User: What is the target, and where does the binder sit?

Model: It is a bacterial DUF5615 domain-containing protein. The site spans a helical face, neighbouring strands and charged loops.

User: Here is the target: MKVRFLLDENLSPRLKLAILRLNPHLDVLRVGESEAPALGTLDPDILIYLQSSQRILLTDNRKSMPQHLEAHWACGGFIWGLFWLRPKASLRELAENIILIWETTEAEEWKDQLIWIPLQ

And the starting minibinder: LNLQAEIRQLEADSRRIKRALRRIGGRGARELERIIDRERREFYAYVREGIDDPEDQANIAILLISRHRLKFKRLIESQ

Modelled complex:
Amino acid sequence: MKVRFLLDENLSPRLKLAILRLNPHLDVLRVGESEAPALGTLDPDILIYLQSSQRILLTDNRKSMPQHLEAHWACGGFIWGLFWLRPKASLRELAENIILIWETTEAEEWKDQLIWIPLQ
Amino acid sequence: LNLQAEIRQLEADSRRIKRALRRIGGRGARELERIIDRERREFYAYVREGIDDPEDQANIAILLISRHRLKFKRLIESQ
Repeated sequence: MKVRFLLDENLSPRLKLAILRLNPHLDVLRVGESEAPALGTLDPDILIYLQSSQRILLTDNRKSMPQHLEAHWACGGFIWGLFWLRPKASLRELAENIILIWETTEAEEWKDQLIWIPLQ
Repeated sequence: LNLQAEIRQLEADSRRIKRALRRIGGRGARELERIIDRERREFYAYVREGIDDPEDQANIAILLISRHRLKFKRLIESQ
């Protein structure tokens, strides 16, 4: 399956624009958009959405997400991957890395994976 | 929560799991060993960057321990 993405509500909306400018065929939603979780959706419900929608989460949430991931897995859940954004990365570096991942990998490869992007 | 204690636990768990993977052998065991090593390297780089306080970093270490045990359990069940 092709990789699909969800951007956390705290990330710059310019990241979605940068990704789509490089390749408009990527399936990218941002929290708060139509067909995505509404703004303020709690982490456990975000994880349920990610599992059913087959989307990788891009986020900088390292404080609360770990505990919610553990609970999700304990209940037999899974995710299609979670990417933490390195804080010094430019929008261009992030967008280029996302395009590369989309081109060279499939969604199944990222199941329950936790990585920092850009890849080193 | 103690980051150094969680790092020691992560290292000990990783060694234990990798020894078992070497006994099992095969492509799946080698791939899981590579995933464990990559996730540990990325975690140590994250800690060195000093972005979050040690308590948040320790929570990530706990998460990785849980995740590695889960992946190992799933590999064993598929044998």

How do they meet?

Model: Binder helix 3 lies against target Pro66, Leu69, Trp73 and Leu114, while helix 2 reaches target Gln113 and Trp116. All structures and binding effects here are computed, not measured, and may be mistaken.

User: Compare each binder candidate with the incumbent, the best design so far. Does combining Ile35Glu, Glu42Arg and Leu63Tyr affect binding at all?

Model: Yes, it greatly weakens predicted binding. Originally, Ile35 grazes target Gln113, Glu42 rests on target Trp116, and Leu63 nestles among target Pro66, Leu69, Trp73 and Leu114. Tyrosine may crowd that hydrophobic patch, but the candidate has no reliable placement and the substitutions cannot be separated.

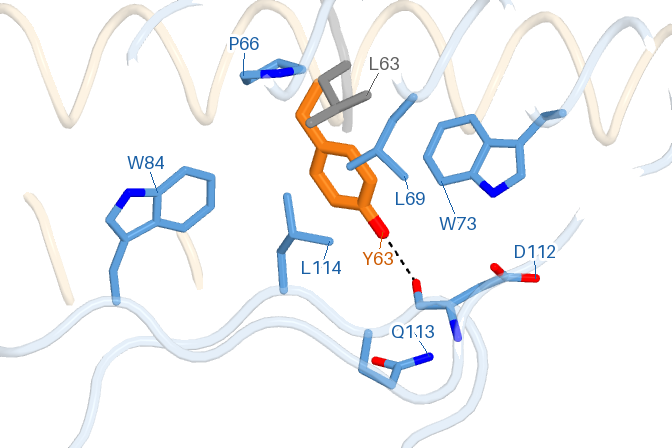
Leu63Tyr near target Pro66, Leu69, Trp73 and Leu114, with the old side chain gray, the new orange and target residues blue. Dashes in these pictures mark polar contacts in a single prediction; only those that persist from model to model count as bonds in the text.

User: Can you tell me whether Glu49Trp damages the interface?

Model: Yes, binding is predicted to suffer. Glu49 forms a salt bridge with target Arg86, which tryptophan cannot make. The ring's bulk may also matter, though its contacts are uncertain.

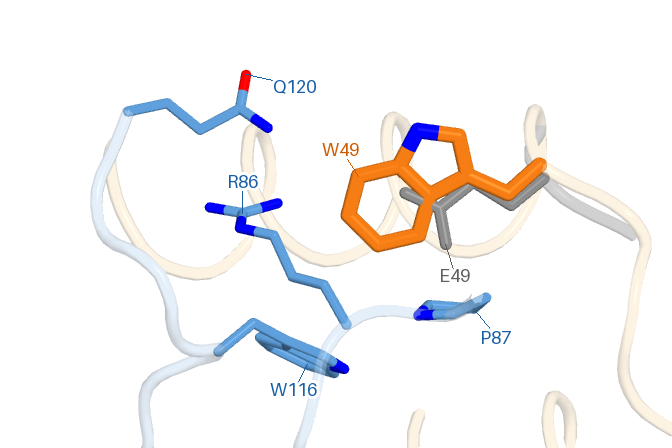
Glu49Trp beside target Arg86 and Pro87.

User: Weaker or stronger: the binder with Asp52Tyr and Arg67Phe?

Model: Neither, as modelled, so the incumbent stays. Tyr52 trades a salt bridge with target Arg62 for packing against it and Pro87. Phe67 still meets target Trp73 but loses arginine's hydrogen bond to the target Asp112 backbone. Binder Lys71 picks up such a bond, perhaps compensating.

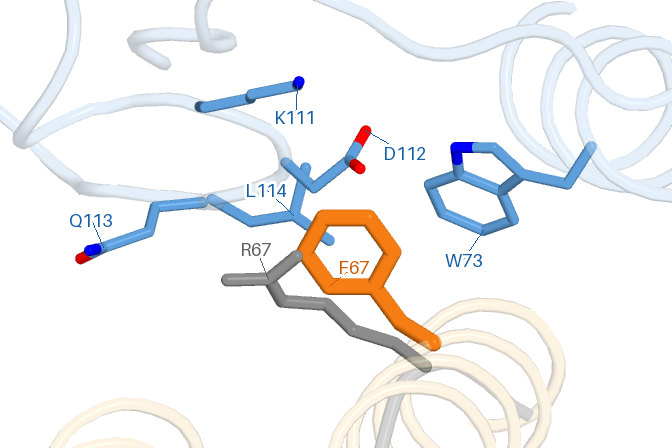
Arg67Phe beside target Trp73, Asp112 and Leu114.

User: Is the candidate with Ser66Leu and Arg67Gln worse than the incumbent?

Model: Yes, it is predicted to bind worse. Ser66 lies against target Glu70, and Arg67 stretches across target Trp73 to the Asp112 backbone. Leucine may be too bulky or glutamine too short, but no trustworthy complex emerges to tell.

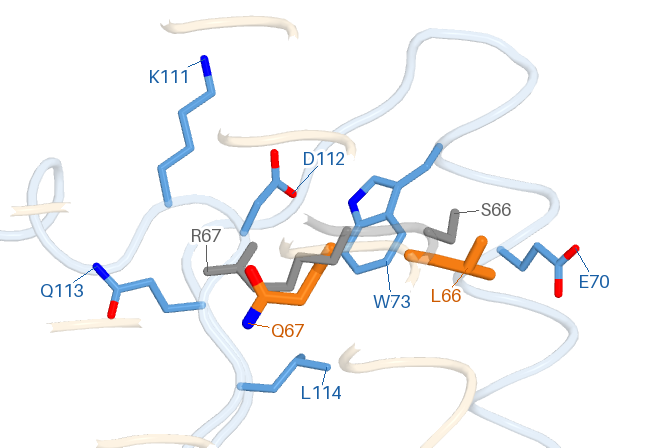
Ser66Leu and Arg67Gln near target Glu70, Trp73 and Asp112.

User: Would a candidate with Ile35Glu and Asn59Gln bind better or worse?

Model: Better, by prediction, and it becomes the incumbent. Position 35 still only grazes target Gln113. Gln59 settles against target Gln67, which asparagine hardly reaches, so its extra length plausibly helps. Binder Leu63 also gains contact with target Glu70, while binder Ile60 leaves target Trp116.

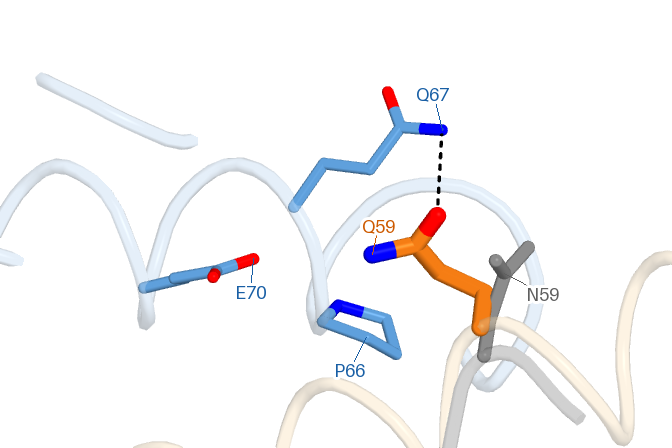
Asn59Gln beside target Pro66, Gln67 and Glu70.

User: Do Glu39Pro, Tyr46Phe and Asp56Pro together do anything to binding?

Model: Yes, computed binding falls sharply, leaving no dependable pose. Asp56's salt bridge to target Lys63 is removed, and both prolines could distort helices. Tyr46 contacts target Arg62 and Trp116, but its hydroxyl's importance cannot be judged here.

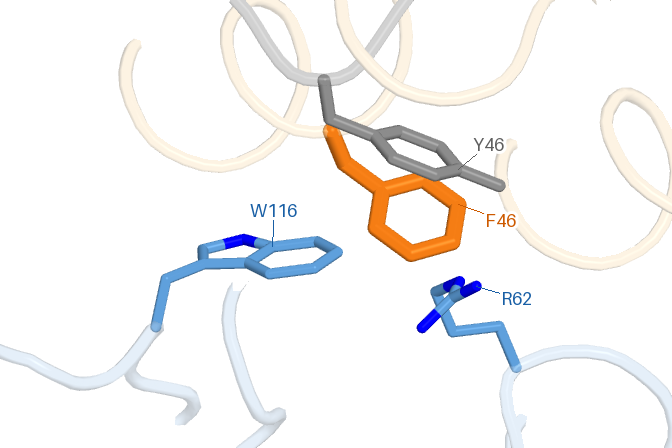
Tyr46Phe, laid onto the earlier design's pose, near target Arg62 and Trp116.

User: Would Glu35Asn with Asp56Gln damage the interface?

Model: Yes, binding is expected to suffer badly. Glu35 hardly touches the target, whereas Asp56 pairs with target Lys63. Losing that charge pair is the likelier cause, though the new contacts are unresolved.

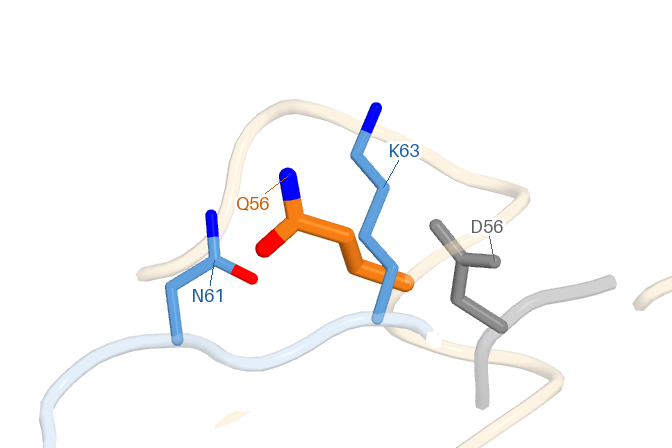
Asp56Gln near target Asn61 and Lys63.

User: Weaker or stronger with Ser66Leu alone?

Model: Much weaker in the prediction, with no convincing complex. The incumbent's Ser66 hydrogen-bonds to target Glu70. Leucine probably forces too much nonpolar bulk against that carboxylate.

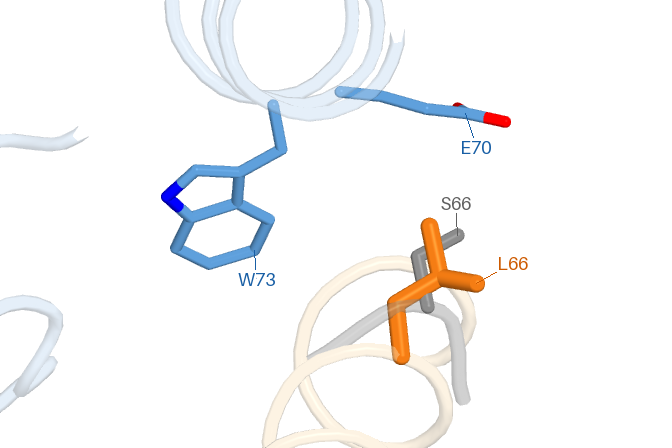
Ser66Leu beside target Glu70 and Trp73.

User: Is a candidate carrying Glu39Asn, Glu42Pro and Ile62Val worse?

Model: Yes, predicted binding is far worse, and its placement is unclear. Glu39 and Ile62 only skim the target, but Glu42 leans on target Trp116. Proline there may disrupt both that contact and helix 2.

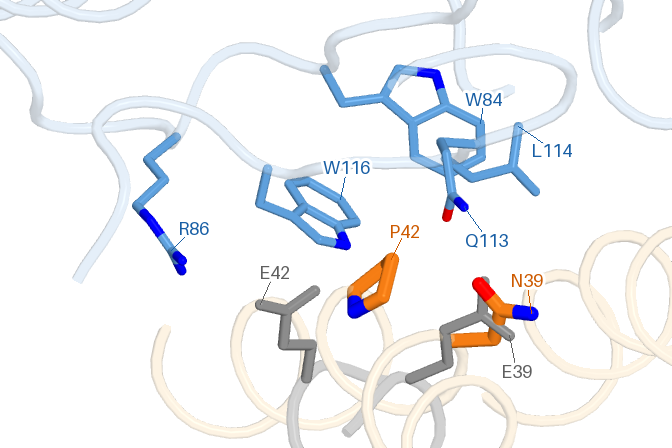
Glu42Pro and Glu39Asn, laid onto the earlier design's pose, near target Gln113, Leu114 and Trp116.

User: Would Glu49Gln plus Leu63Val bind better or worse?

Model: Worse, as modelled. Position 49 loses only a faint touch on target Pro87. Val63 keeps target Pro66, Leu69 and Trp73 but misses Glu70, Trp84 and Leu114, suggesting that it is too short to fill the patch.

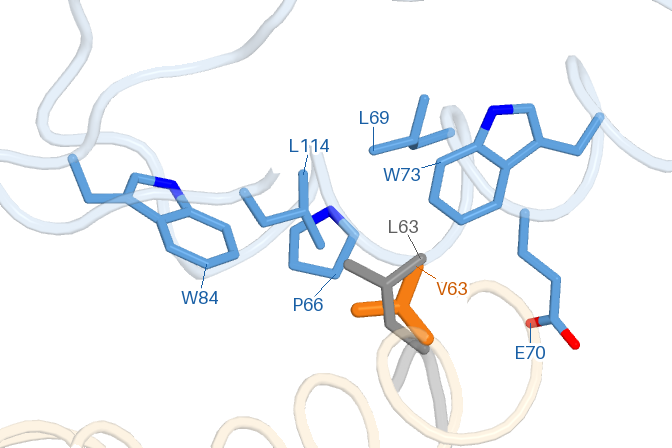
Leu63Val among target Pro66, Leu69, Trp73, Trp84 and Leu114.

User: Do Glu49Ser, Ile62Leu and Leu70Phe change binding at all?

Model: Yes, they strengthen predicted binding, and all carry forward. Phe70 keeps leucine's contact with target Trp73 and adds target Asp112, while positions 49 and 62 remain marginal. The broader aromatic surface may help, though it is not tested alone. Binder Ser66 loses its hydrogen bond, which thus seems dispensable.

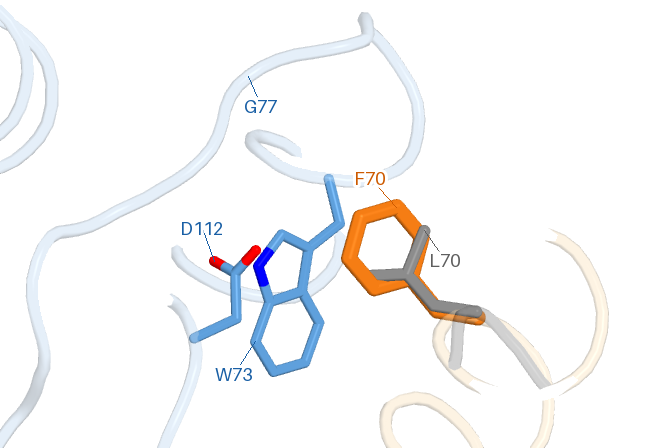
Leu70Phe beside target Trp73, Gly77 and Asp112.

User: Can you say whether Leu63Tyr with Arg74Lys harms the interface?

Model: Yes, modelled binding suffers severely, with no credible pose. Leu63 fills the patch by target Trp73, and Arg74 pairs with target Asp112. Lysine preserves the charge, so suspicion again falls on tyrosine's size.

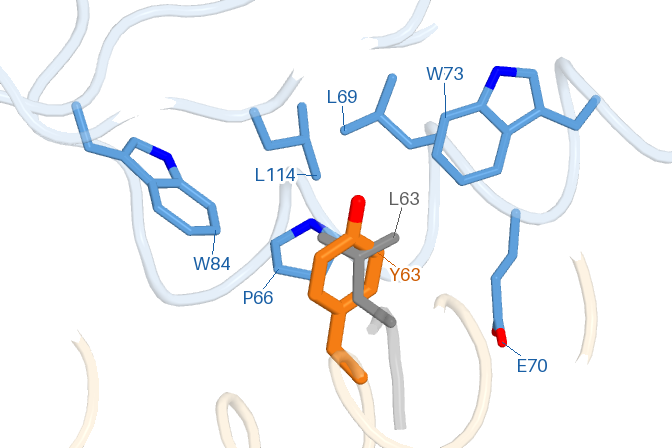
Leu63Tyr among target Leu69, Glu70, Trp73 and Leu114.

User: Weaker or stronger with Glu39Ser and Leu63Pro?

Model: Far weaker, by prediction. Glu39 is peripheral, but proline would probably give up much of Leu63's hydrophobic packing and kink helix 3. The new contacts cannot be assigned.

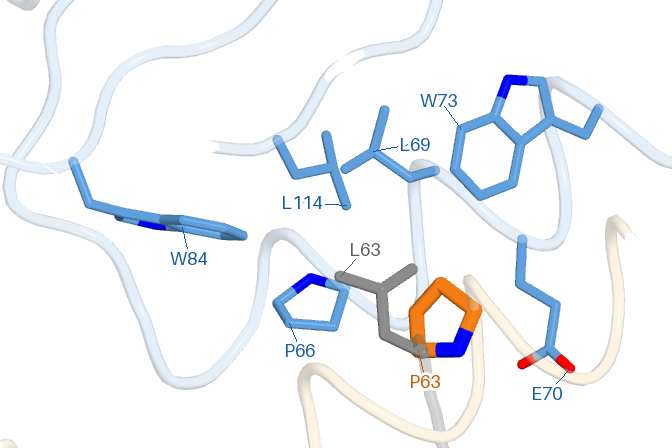
Leu63Pro among target Pro66, Leu69, Trp73 and Leu114.

User: Is the candidate with Glu39Asp and Leu75Ile worse than the incumbent?

Model: No, it is predicted to bind better and takes over. Asp39 just brushes target Leu114, and position 75 has no steady contact before or after, so neither explains the gain directly. Elsewhere, binder Arg38 and Ile60 now meet target Ile115 and Trp116 respectively, and Ser66 regains its hydrogen bond.

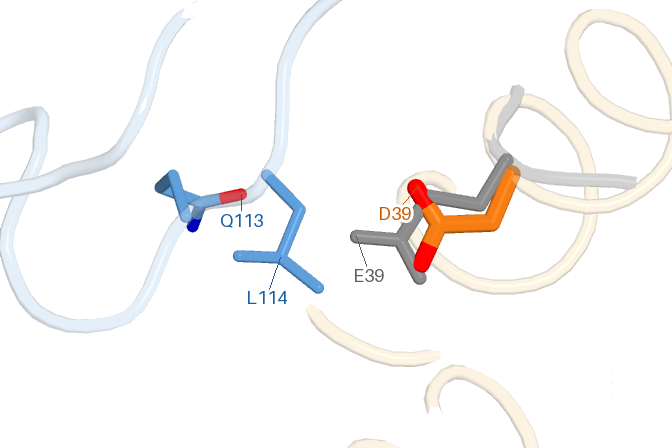
Glu39Asp near target Gln113 and Leu114.

User: Would Asp52Trp with Phe70Leu bind better or worse?

Model: Much worse, as computed. Trp52 gives up the salt bridge to target Arg62 and, unlike the earlier tyrosine, makes only glancing contacts. Leu70 keeps target Trp73 but loses Asp112. Binder Tyr46 and Ile60 also leave target Arg62, suggesting wider disruption.

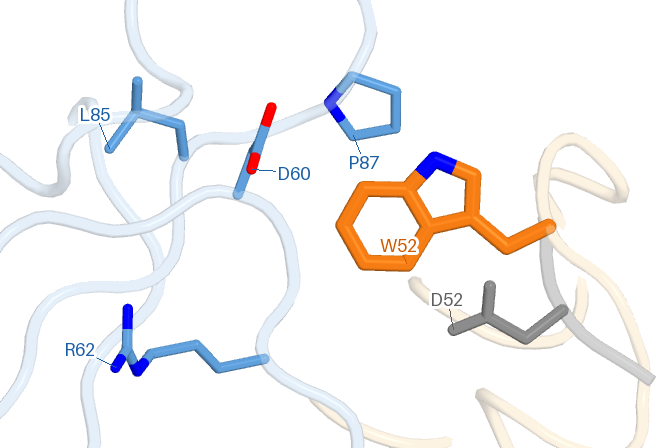
Asp52Trp near target Asp60, Arg62, Leu85 and Pro87.

User: Does Lys71Ile do anything to binding?

Model: Yes, it greatly strengthens predicted binding and is kept. Lysine skims target Lys111 and Gln113, and isoleucine merely brushes target Asp112, so direct contacts explain little. Removing a positive charge near target Lys111 may ease repulsion. Binder Gln59 also gains a hydrogen bond to target Glu70, although binder Ile60 and Leu63 lose some packing.

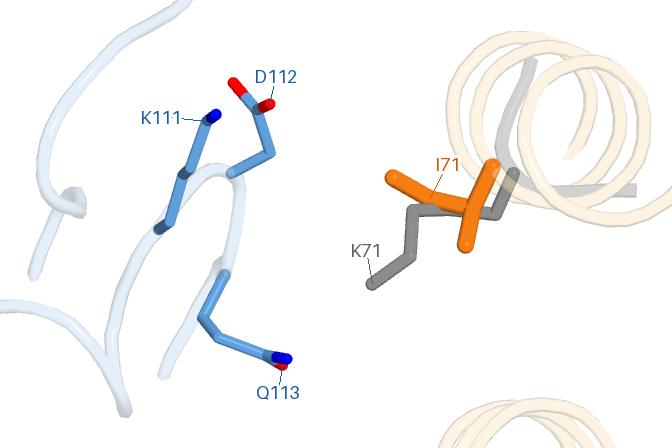
Lys71Ile near target Lys111, Asp112 and Gln113.

User: Would Glu35Leu with Leu63Lys damage the interface?

Model: Yes, expected binding drops steeply, with no reliable complex. Leucine cannot keep the hydrogen bond that Glu35 now makes to target Gln113, and binder Lys63 would put a charge into the hydrophobic patch. Either could contribute.

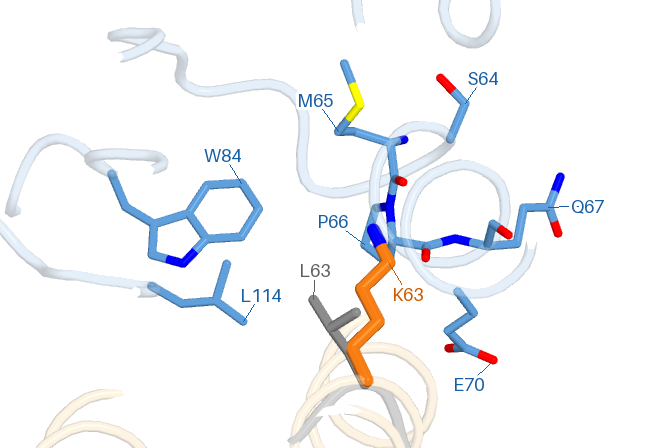
Leu63Lys, laid onto the earlier design's pose, near target Pro66, Glu70, Trp84 and Leu114.

User: Which design ranks best overall?

Model: The one with Ile35Glu, Glu39Asp, Glu49Ser, Asn59Gln, Ile62Leu, Leu70Phe, Lys71Ile and Leu75Ile, predicted to bind far better than the start.

Its sequence is: LNLQAEIRQLEADSRRIKRALRRIGGRGARELEREIDRDRREFYAYVRSGIDDPEDQAQIALLLISRHRFIFKRIIESQ

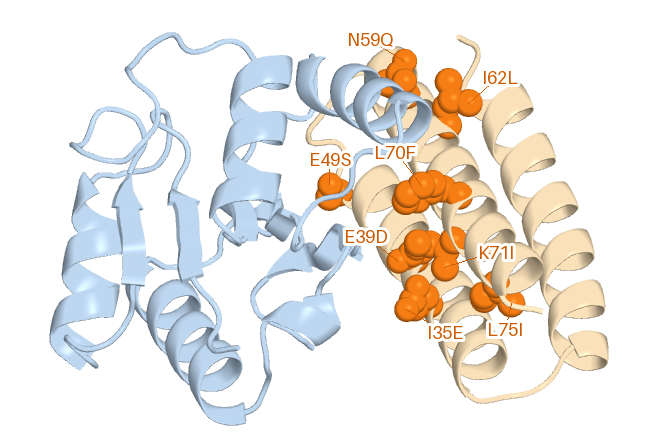
The final complex, with the target pale blue, the binder pale orange and side chains that differ from the start as orange spheres.

User: What does this target want from a binder?

Model: The predictions favor a hydrophobic centre on helix 3: Leu63 against target Pro66, Leu69, Trp73 and Leu114, with Ile60 on target Trp84, and Arg67 and aromatic Phe70 on target Trp73. On helix 2, Glu42 and Tyr46 cover target Trp116.

Around that centre they favor complementary charges, with binder Asp52, Asp56 and Arg74 facing target Arg62, Lys63 and Asp112 respectively. They also favor polar Gln59 and small Ser66 beside target Glu70, and isoleucine over lysine at 71.

They disfavor leucine at 66 and tryptophan at 49. On less direct evidence, from combined substitutions, they also disfavor replacing Leu63, neutralizing Asp56, tryptophan at 52 and prolines within the helices.